# A nanobody against an Actinomyces DUF3168 protein

The surface this nanobody covers is a patch of two helices and their neighbouring loops on a DUF3168 domain-containing protein from Actinomyces. It mixes small hydrophobic side chains with polar groups, including a glutamate. However plausible they look, the structures and binding effects described here are computed, not measured.

Target sequence: MTATPRAVDAKEILLTWLTDQVSVPVVSTRPDNKDAPATFVRLLLTGGTGRHDRALHTTQLTIDSYAPTTAAAVELALAVDAAVHGAVAGLSPVVRVSGTSPSESPDPDTTSARATATYQITTRLLT

Starting nanobody: EVQLVESGGGLVQAGGSLRLFCAASGFDISTFITAWLRQAPGKRREWVALIFSGGVTSYADSVKDRFTISRDNAKNTVSLQMNSLKPEDTAIYFCARGSSPEQGLWGQGTQVTVSS

Predicted complex (target, then binder):
């Protein structure tokens, strides 16, 4: 008799993955700031379809890329996009990634530019 | 052959200066994000500075106002000018093309040692 398998914490494994893949700070909470860094990446857990297909789970992550200019923020977001899609090959238990192209998304609370993309991350359940 | 090669490391006294170079071959360095990272013994690799393809720069708080990253498109190089060096700046310094490891490119590193 086997225990019911658990879903992985996709946000935590993607945070670790992206920290190794991109050359800027990657965080899960907004930096405490008066003086947030001009360049960083932030991950938010924003939903997902949950368990499906007996052995799979899909998590939605929204990823914000901050940089000094809009063009730089989009460039950073595209580098992040390559790293997130690279998780299919490079980060077990990730089996599928789909997402949106980055969109410009000004943050009125900062002077840094921001680009945002949303990803569906499908993982195998833990056994 | 696509390559990044770091140079310019060495031993310097605290308060001194050093200039590092990252030479790219096989691709145009101006079309990518280029970063300097460093790794001290027993510590994780940390971000130092980066330059975007359009020339915008950004720095870690620990090196802001002391280090300057720049790019020479004609020589296909990125450099890091390090001023007011401190012993805690001692590390192996790497330049990297900012993409995933499967598509990323890293140099072999250059040692910087700052003595008190």
């Amino acid at each position: 008799m086997t225990a019911t398998p658990r879903a992985v914490d996709a946000k935590e494994i993607l945070l670790t993955w992206l920290t190794d893949q991109v050359s800027v700070p990657v965080v899960s909470t907004r930096p405490d700031n008066k003086d947030a860094p001009a360049t960083f990446v932030r991950l938010l857990l924003t939903g997902g379809t949950g368990r499906h297909d007996r052995a799979l789970h899909t998590t939605q992550l929204t990823i914000d890329s901050y940089a000094p200019t809009t063009a730089a923020a989009v460039e950073l977001a595209l580098a992040v996009d390559a790293a997130v899609h690279g998780a299919v090959a490079g980060l077990s238990p990730v089996v599928r990634v789909s997402g949106t192209s980055p969109s410009e998304s000004p943050d009125p609370d900062t002077t840094s530019a921001r680009a945002t993309a949303t990803y569906q991350i499908t993982t195998r359940l833990l056994t | 052959e696509v390559q990044l090669v770091e140079s310019g490391g060495g031993l310097v006294q605290a308060g001194g200066s050093l200039r590092l170079f990252c030479a790219a071959s096989g691709f145009d360095i101006s079309t990518f994000i280029t970063a300097w990272l460093r790794q001290a013994p027993g510590k994780r690799r940390e971000w130092v500075a980066l330059i975007f393809s359009g020339g915008v720069t950004s720095y870690a708080d620990s090196v802001k106002d002391r280090f300057t990253i720049s790019r020479d498109n004609a020589k296909n190089t990125v450099s890091l000018q390090m001023n007011s060096l401190k012993p805690e700046d001692t590390a192996i310094y790497f330049c990297a093309r900012g993409s995933s490891p499967e598509q990323g490119l890293w140099g072999q590193g250059t040692q910087v040692t700052v003595s008190s």

Numbering runs sequentially along each chain, not by an antibody scheme. At the start, the binder's CDR2 loop reaches target V24, T39, A67, P68 and the helical residues A72 and E75. CDR1 also meets target E75, CDR3 rests against target Q21, and binder framework residue W47 covers the target loop from S23 to P25.

Every mutation is in the binder. Each mutant is made from, and compared with, the best design so far, called the incumbent.

## CDR2 against the helix

Would swapping the incumbent for the F52L mutant improve our hold on the target?

Prediction: No, a large setback. In CDR2, the binder's F52 ring lies against target A67, A72 and E75. With leucine there, the complex cannot be modelled reliably. Leucine is still hydrophobic, so the ring's broad, flat shape may be what suits this alanine-lined surface. F52 stays.

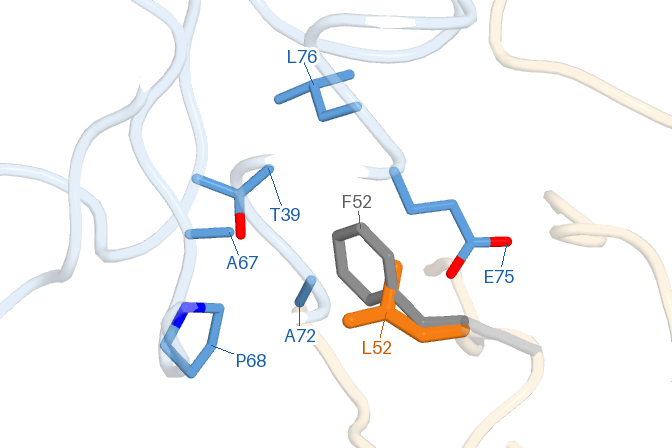
F52L laid onto the earlier pose, with the old side chain gray, the new one orange, and target T39, A67, P68, A72, E75 and L76 blue. The close-ups each come from a single predicted structure, whose polar contacts are dashed; only those that persist from model to model count as bonds in the text.

Can you say whether the binder attaches better after S53D?

Prediction: No, it attaches far less well. Binder S53, also in CDR2, hydrogen-bonds to target E75 through both backbone and side chain. The mutant has no dependable placement, but trading a hydroxyl donor for a negative charge beside glutamate is a likely cause. Serine is retained.

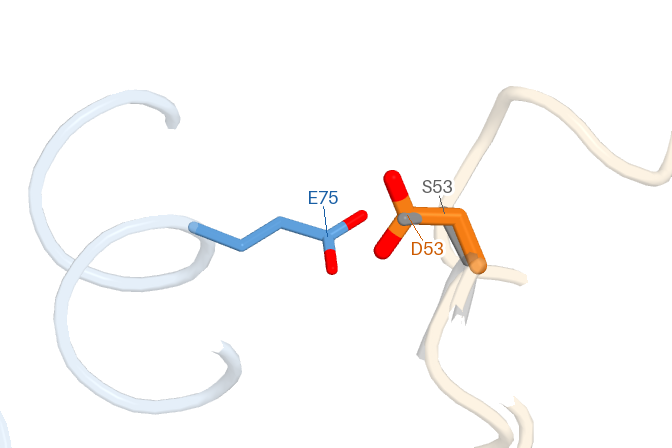
S53D overlaid on the earlier pose, beside target E75.

Does F52V weaken the interaction between binder and target?

Prediction: Yes, it weakens it greatly. No convincing bound arrangement emerges, and the starting design remains the incumbent. Valine is short and branches close to the backbone, so it probably cannot span target A67, A72 and E75 as phenylalanine does.

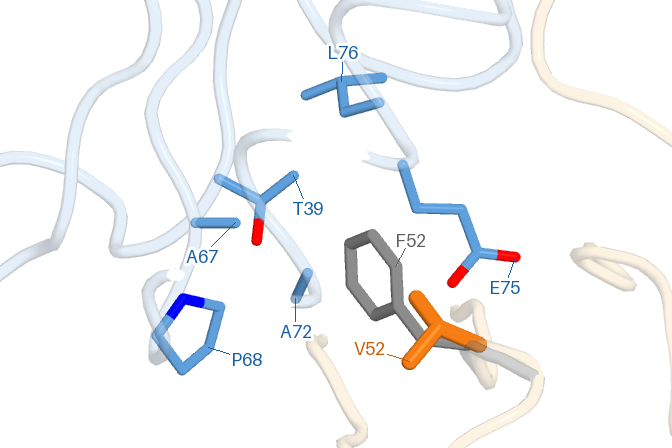
F52V placed on the earlier pose, among target T39, A67, P68, A72, E75 and L76.

## CDR2 and the neighbouring loops

Tighter or looser binding after S58D+P101R?

Prediction: Tighter. In CDR2, binder S58 hydrogen-bonds to target T39. Aspartate keeps that link, bonds to the backbone of target A38 and T39, and sits against T39 and P68. In CDR3, binder P101 rests on target Q21, which arginine only grazes. Elsewhere, binder L50 gains contact with target T39, while binder W47 loses target S23.

A carboxylate is a good partner for backbone NH groups, which could explain the gain, but neither mutation is tested alone. Both enter the new incumbent.

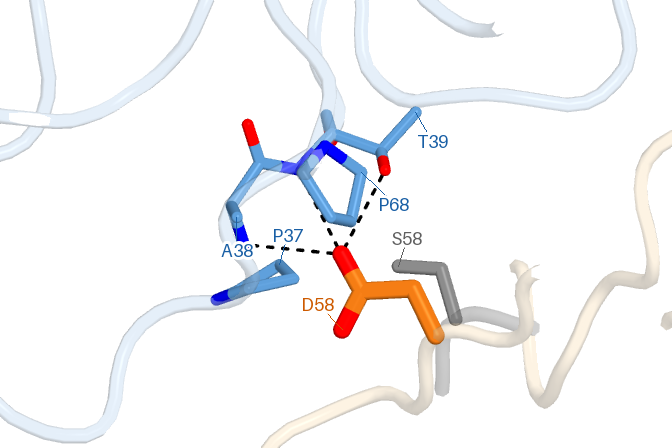
S58D with target P37, A38, T39 and P68.

Is binding impaired by F32H+F52N?

Prediction: Yes, severely. Binder F32 in CDR1 only brushes target E75, whereas binder F52 now covers target T39, A67, A72 and E75. The mutant cannot be placed with confidence and is dropped. Losing the ring at 52 to a small polar amide fits the earlier results there, though the histidine may share responsibility.

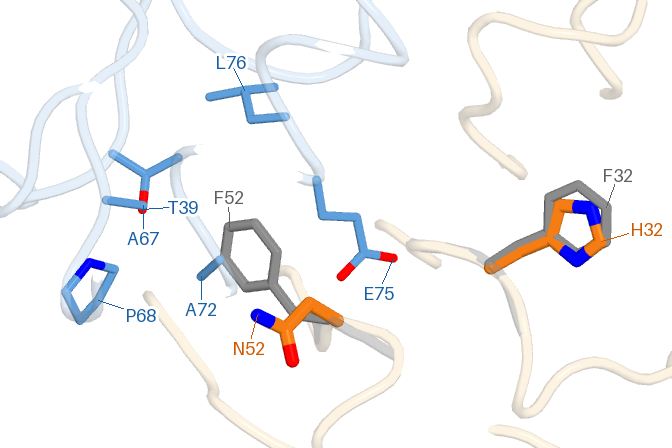
F32H+F52N superimposed on the earlier pose, with target T39, A67, P68, A72, E75 and L76.

Would replacing the incumbent with L50G+G54V be an improvement?

Prediction: No, it is a lateral change. Both sites lie in CDR2. Glycine gives up the contact between binder L50 and target T39. At 54, glycine skims target E75, and valine does little more against A72 and E75.

Meanwhile, binder A35 meets target S23, and binder W47 hydrogen-bonds to that serine's backbone and touches target T39. These gains may offset the missing leucine. The incumbent stands.

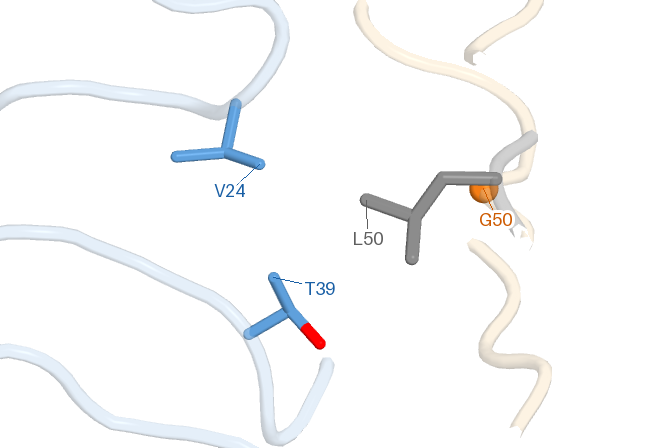
L50G near target V24 and T39.

Does the binder attach better than before with V56R?

Prediction: No, much less well. Binder V56 in CDR2 sits against target P68, a pairing of compact nonpolar side chains. Arginine yields no trustworthy model of the complex, perhaps because a long, charged chain fits poorly against the proline ring. Valine stays.

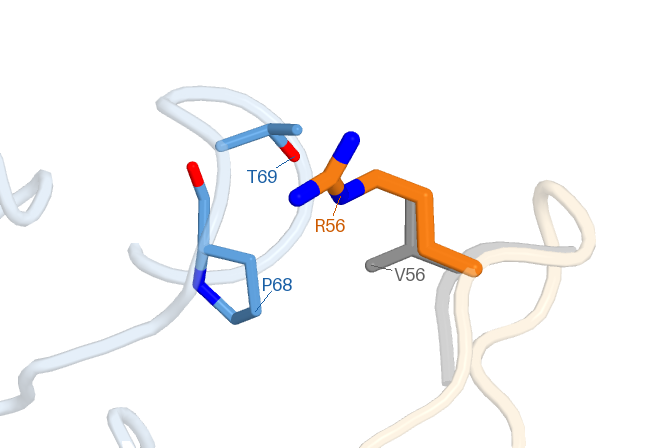
V56R laid over the earlier pose, next to target P68 and T69.

Does F32K+D58F weaken the interaction?

Prediction: Yes, by a wide margin. Binder F32 has only a glancing contact with target E75, but binder D58 hydrogen-bonds to target A38 and T39 and leans on P68. A phenyl ring cannot make those bonds and needs more room. That is a plausible cause, although the lysine's effect is not separated and the mutant's placement is uncertain. Neither mutation is kept.

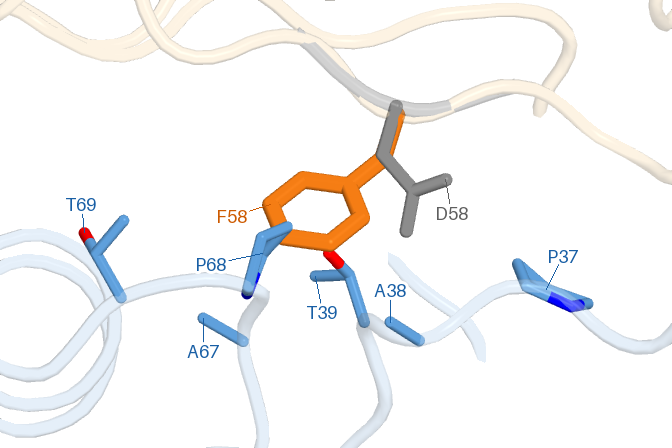
D58F overlaid on the earlier pose, with target P37, A38, T39, A67, P68 and T69.

## CDR3 and CDR1 along the helices

Is binding tighter or looser after S99P?

Prediction: Tighter. Serine and proline at this CDR3 position both lie against target A79, so the contacts do not explain the gain. Proline restricts the backbone and may hold the loop in a shape suited to the helix. S99P joins the incumbent.

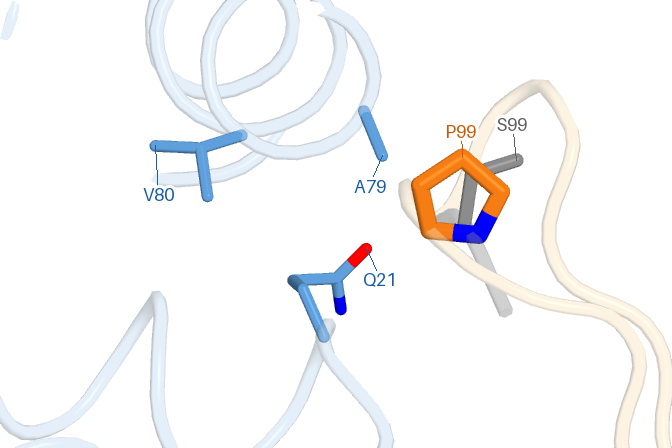
S99P with target Q21, A79 and V80.

Does I33E+A35N impair binding?

Prediction: Yes, heavily. In the incumbent's CDR1, I33 contacts target E75 and L76, and A35 contacts target S23. The mutant has no reliable bound structure and is set aside. Glutamate would put a like charge near target E75, while asparagine might crowd the space that alanine occupies. Either or both could be responsible.

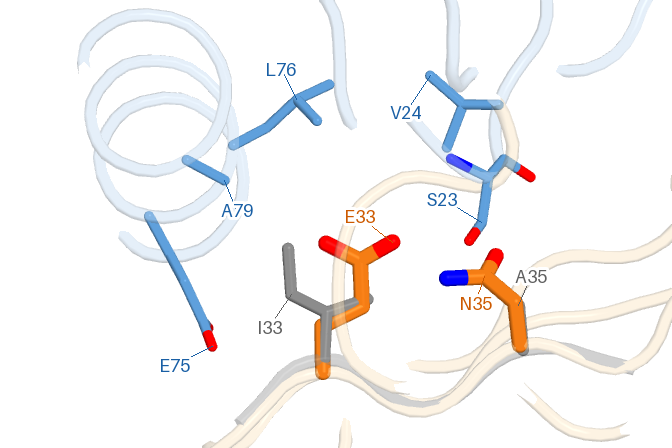
I33E+A35N placed on the earlier pose, with target S23, V24, E75, L76 and A79.

Would trading the incumbent for the I33V mutant improve matters?

Prediction: No, a setback. Valine, one carbon smaller, still reaches target E75 but no longer meets L76. Binder D58 picks up target P37, and binder D61 picks up target D35, apparently without making up the difference. Isoleucine's extra hydrophobic reach seems useful, and it stays.

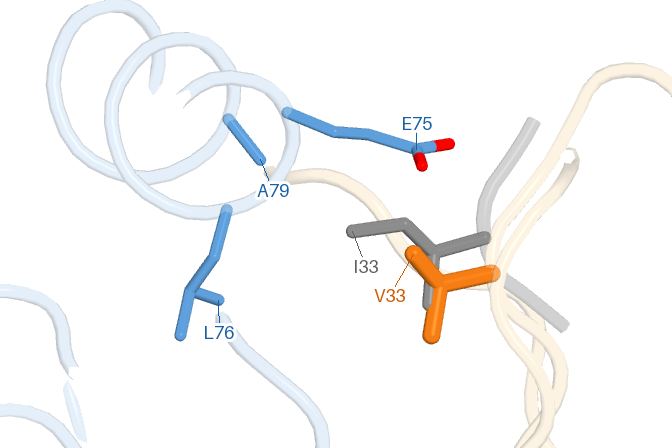
I33V facing target E75, L76 and A79.

Can you tell whether the binder attaches better after G98L?

Prediction: Yes, it attaches better. Glycine at this CDR3 position hardly reaches target Q21 and S23, whereas leucine settles against target V22. Other contacts appear too: binder L37 with target S23, binder W47 with target V24, and binder P99 with target Q21. The leucine probably fills a gap with nonpolar surface and helps its neighbours seat. This mutant becomes the incumbent.

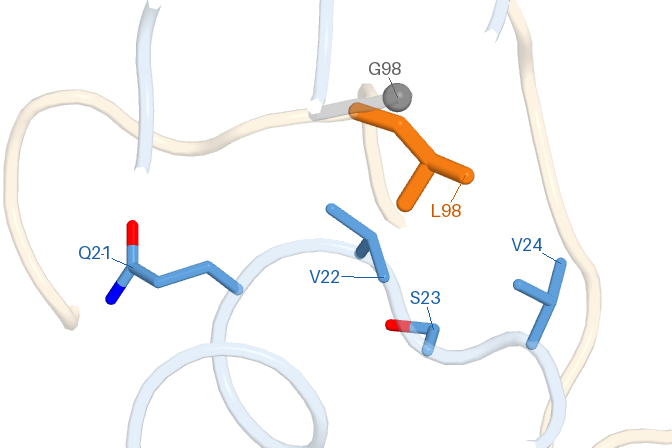
G98L alongside target Q21, V22, S23 and V24.

## Around target E75

Does F32Y weaken the binder's interaction with the target?

Prediction: No, it is essentially unaffected. Tyrosine, like phenylalanine, makes only marginal contact with target E75 from this CDR1 position. Its added hydroxyl appears to find no partner on the target, and the incumbent keeps F32.

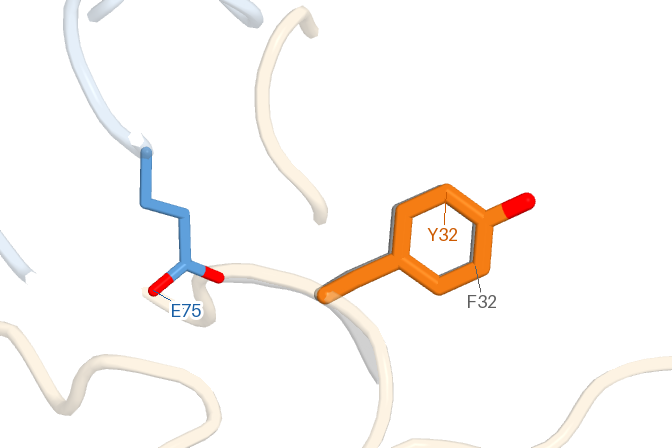
F32Y near target E75.

Tighter or looser with S53R?

Prediction: Looser. An opposite charge might seem ideal beside target E75, yet no salt bridge appears. Arginine preserves the backbone hydrogen bond and lies against the glutamate, but loses the bond made by serine's side chain. A small, well-placed donor seems to matter more than charge, and S53 remains.

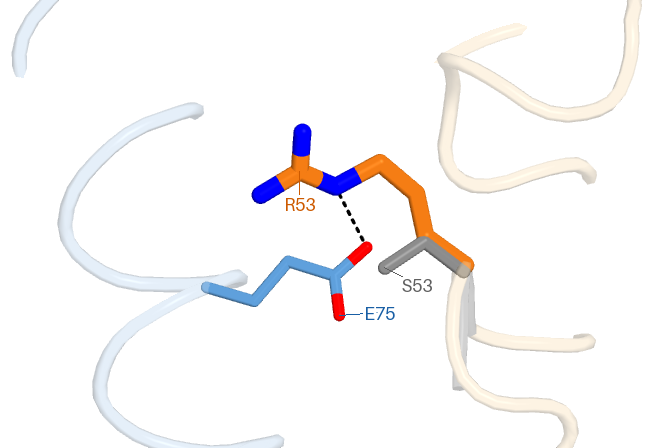
S53R beside target E75.

Is binding impaired by F32N+S53D?

Prediction: Yes, it is impaired. Binder residue 32 still only grazes target E75. Binder D53 keeps the backbone hydrogen bond to E75 but loses the side-chain bond, and now sets its negative charge against the glutamate. Binder I33 also loses target L76, and binder P99 loses target A79.

Repulsion and the missing hydroxyl would fit the result for S53D alone, though F32N may contribute. The incumbent is unchanged.

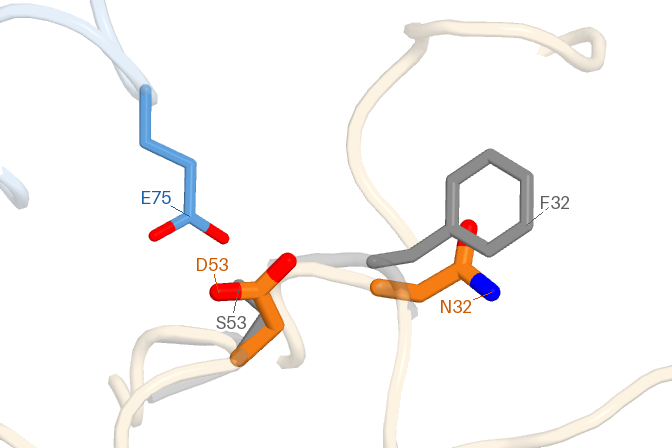
F32N+S53D with target E75.

## The CDR3 loop near target A79

Would swapping the incumbent for the P99N mutant improve our binder?

Prediction: No, a step back. Binder P99 nestles against target Q21 and A79, while asparagine merely skims A79 and A82. New contacts form between binder D58 and target A38, binder L98 and target A79, and binder S100 and target L78. They apparently do not replace proline's fit or stiffness, so P99 is kept.

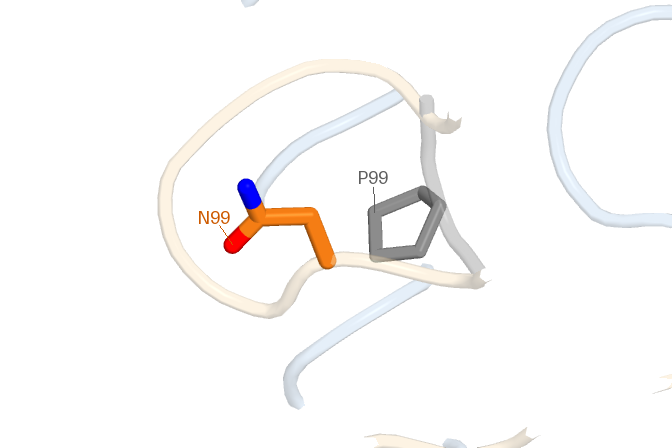
P99N with the old binder laid onto the new pose and no target residue close enough to be drawn.

Would you say the binder attaches better after P99L+S100N?

Prediction: No, it attaches less well. Binder residue 99 exchanges target Q21 and A79 for A82 and A83. The faint contact of binder residue 100 moves from target Q21 to L78 and A82, and binder L98 gains target S23. This suggests that CDR3 shifts to a less favorable position, although the two mutations cannot be judged separately. Neither is carried forward.

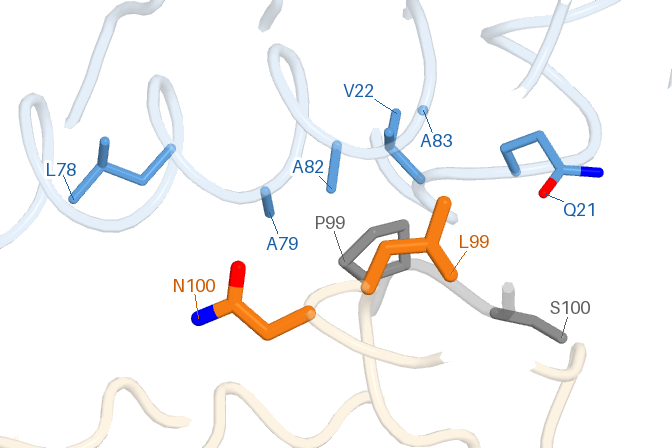
P99L+S100N with target Q21, V22, L78, A79, A82 and A83.

## The interface as a whole

The best design overall carries S58D+G98L+S99P+P101R. It is predicted to bind far better than the starting nanobody, and its interface is modelled with confidence.

Final sequence: EVQLVESGGGLVQAGGSLRLFCAASGFDISTFITAWLRQAPGKRREWVALIFSGGVTDYADSVKDRFTISRDNAKNTVSLQMNSLKPEDTAIYFCARLPSREQGLWGQGTQVTVSS

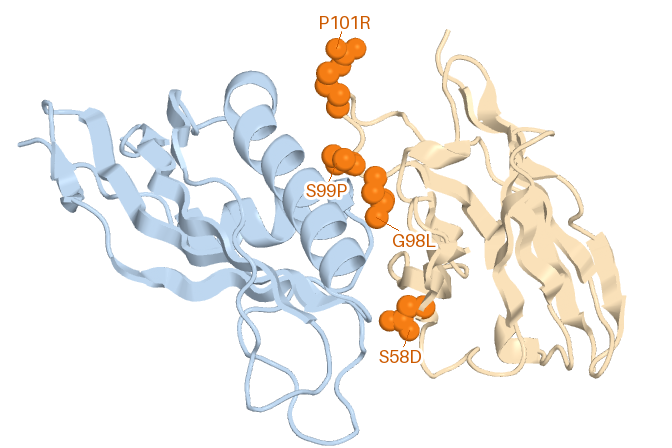
The final complex, with the target pale blue, the binder pale orange, and side chains that differ from the start as orange spheres.

What does this target want from a binder? Along the helix bearing target A72, E75 and L76, the predictions favor phenylalanine's ring at binder position 52, serine's small hydroxyl at 53 and isoleucine's nonpolar reach at 33. By target T39 and P68, they favor a compact valine at binder position 56 and a hydrogen-bonding side chain such as aspartate at 58, though the evidence for 58 comes only from paired mutations.

In CDR3, they favor leucine at 98 against target V22 and proline at 99 against target Q21 and A79, while binder framework residues L37 and W47 cover the adjoining loop. There is some latitude, since F32Y and L50G+G54V leave predicted binding about the same.

The predictions argue against removing the ring at binder position 52, shortening 33, replacing the proline at 99, or putting arginine at 53 or 56. They also disfavor designs with a bulky nonpolar group at 58 or an acidic side chain beside target E75.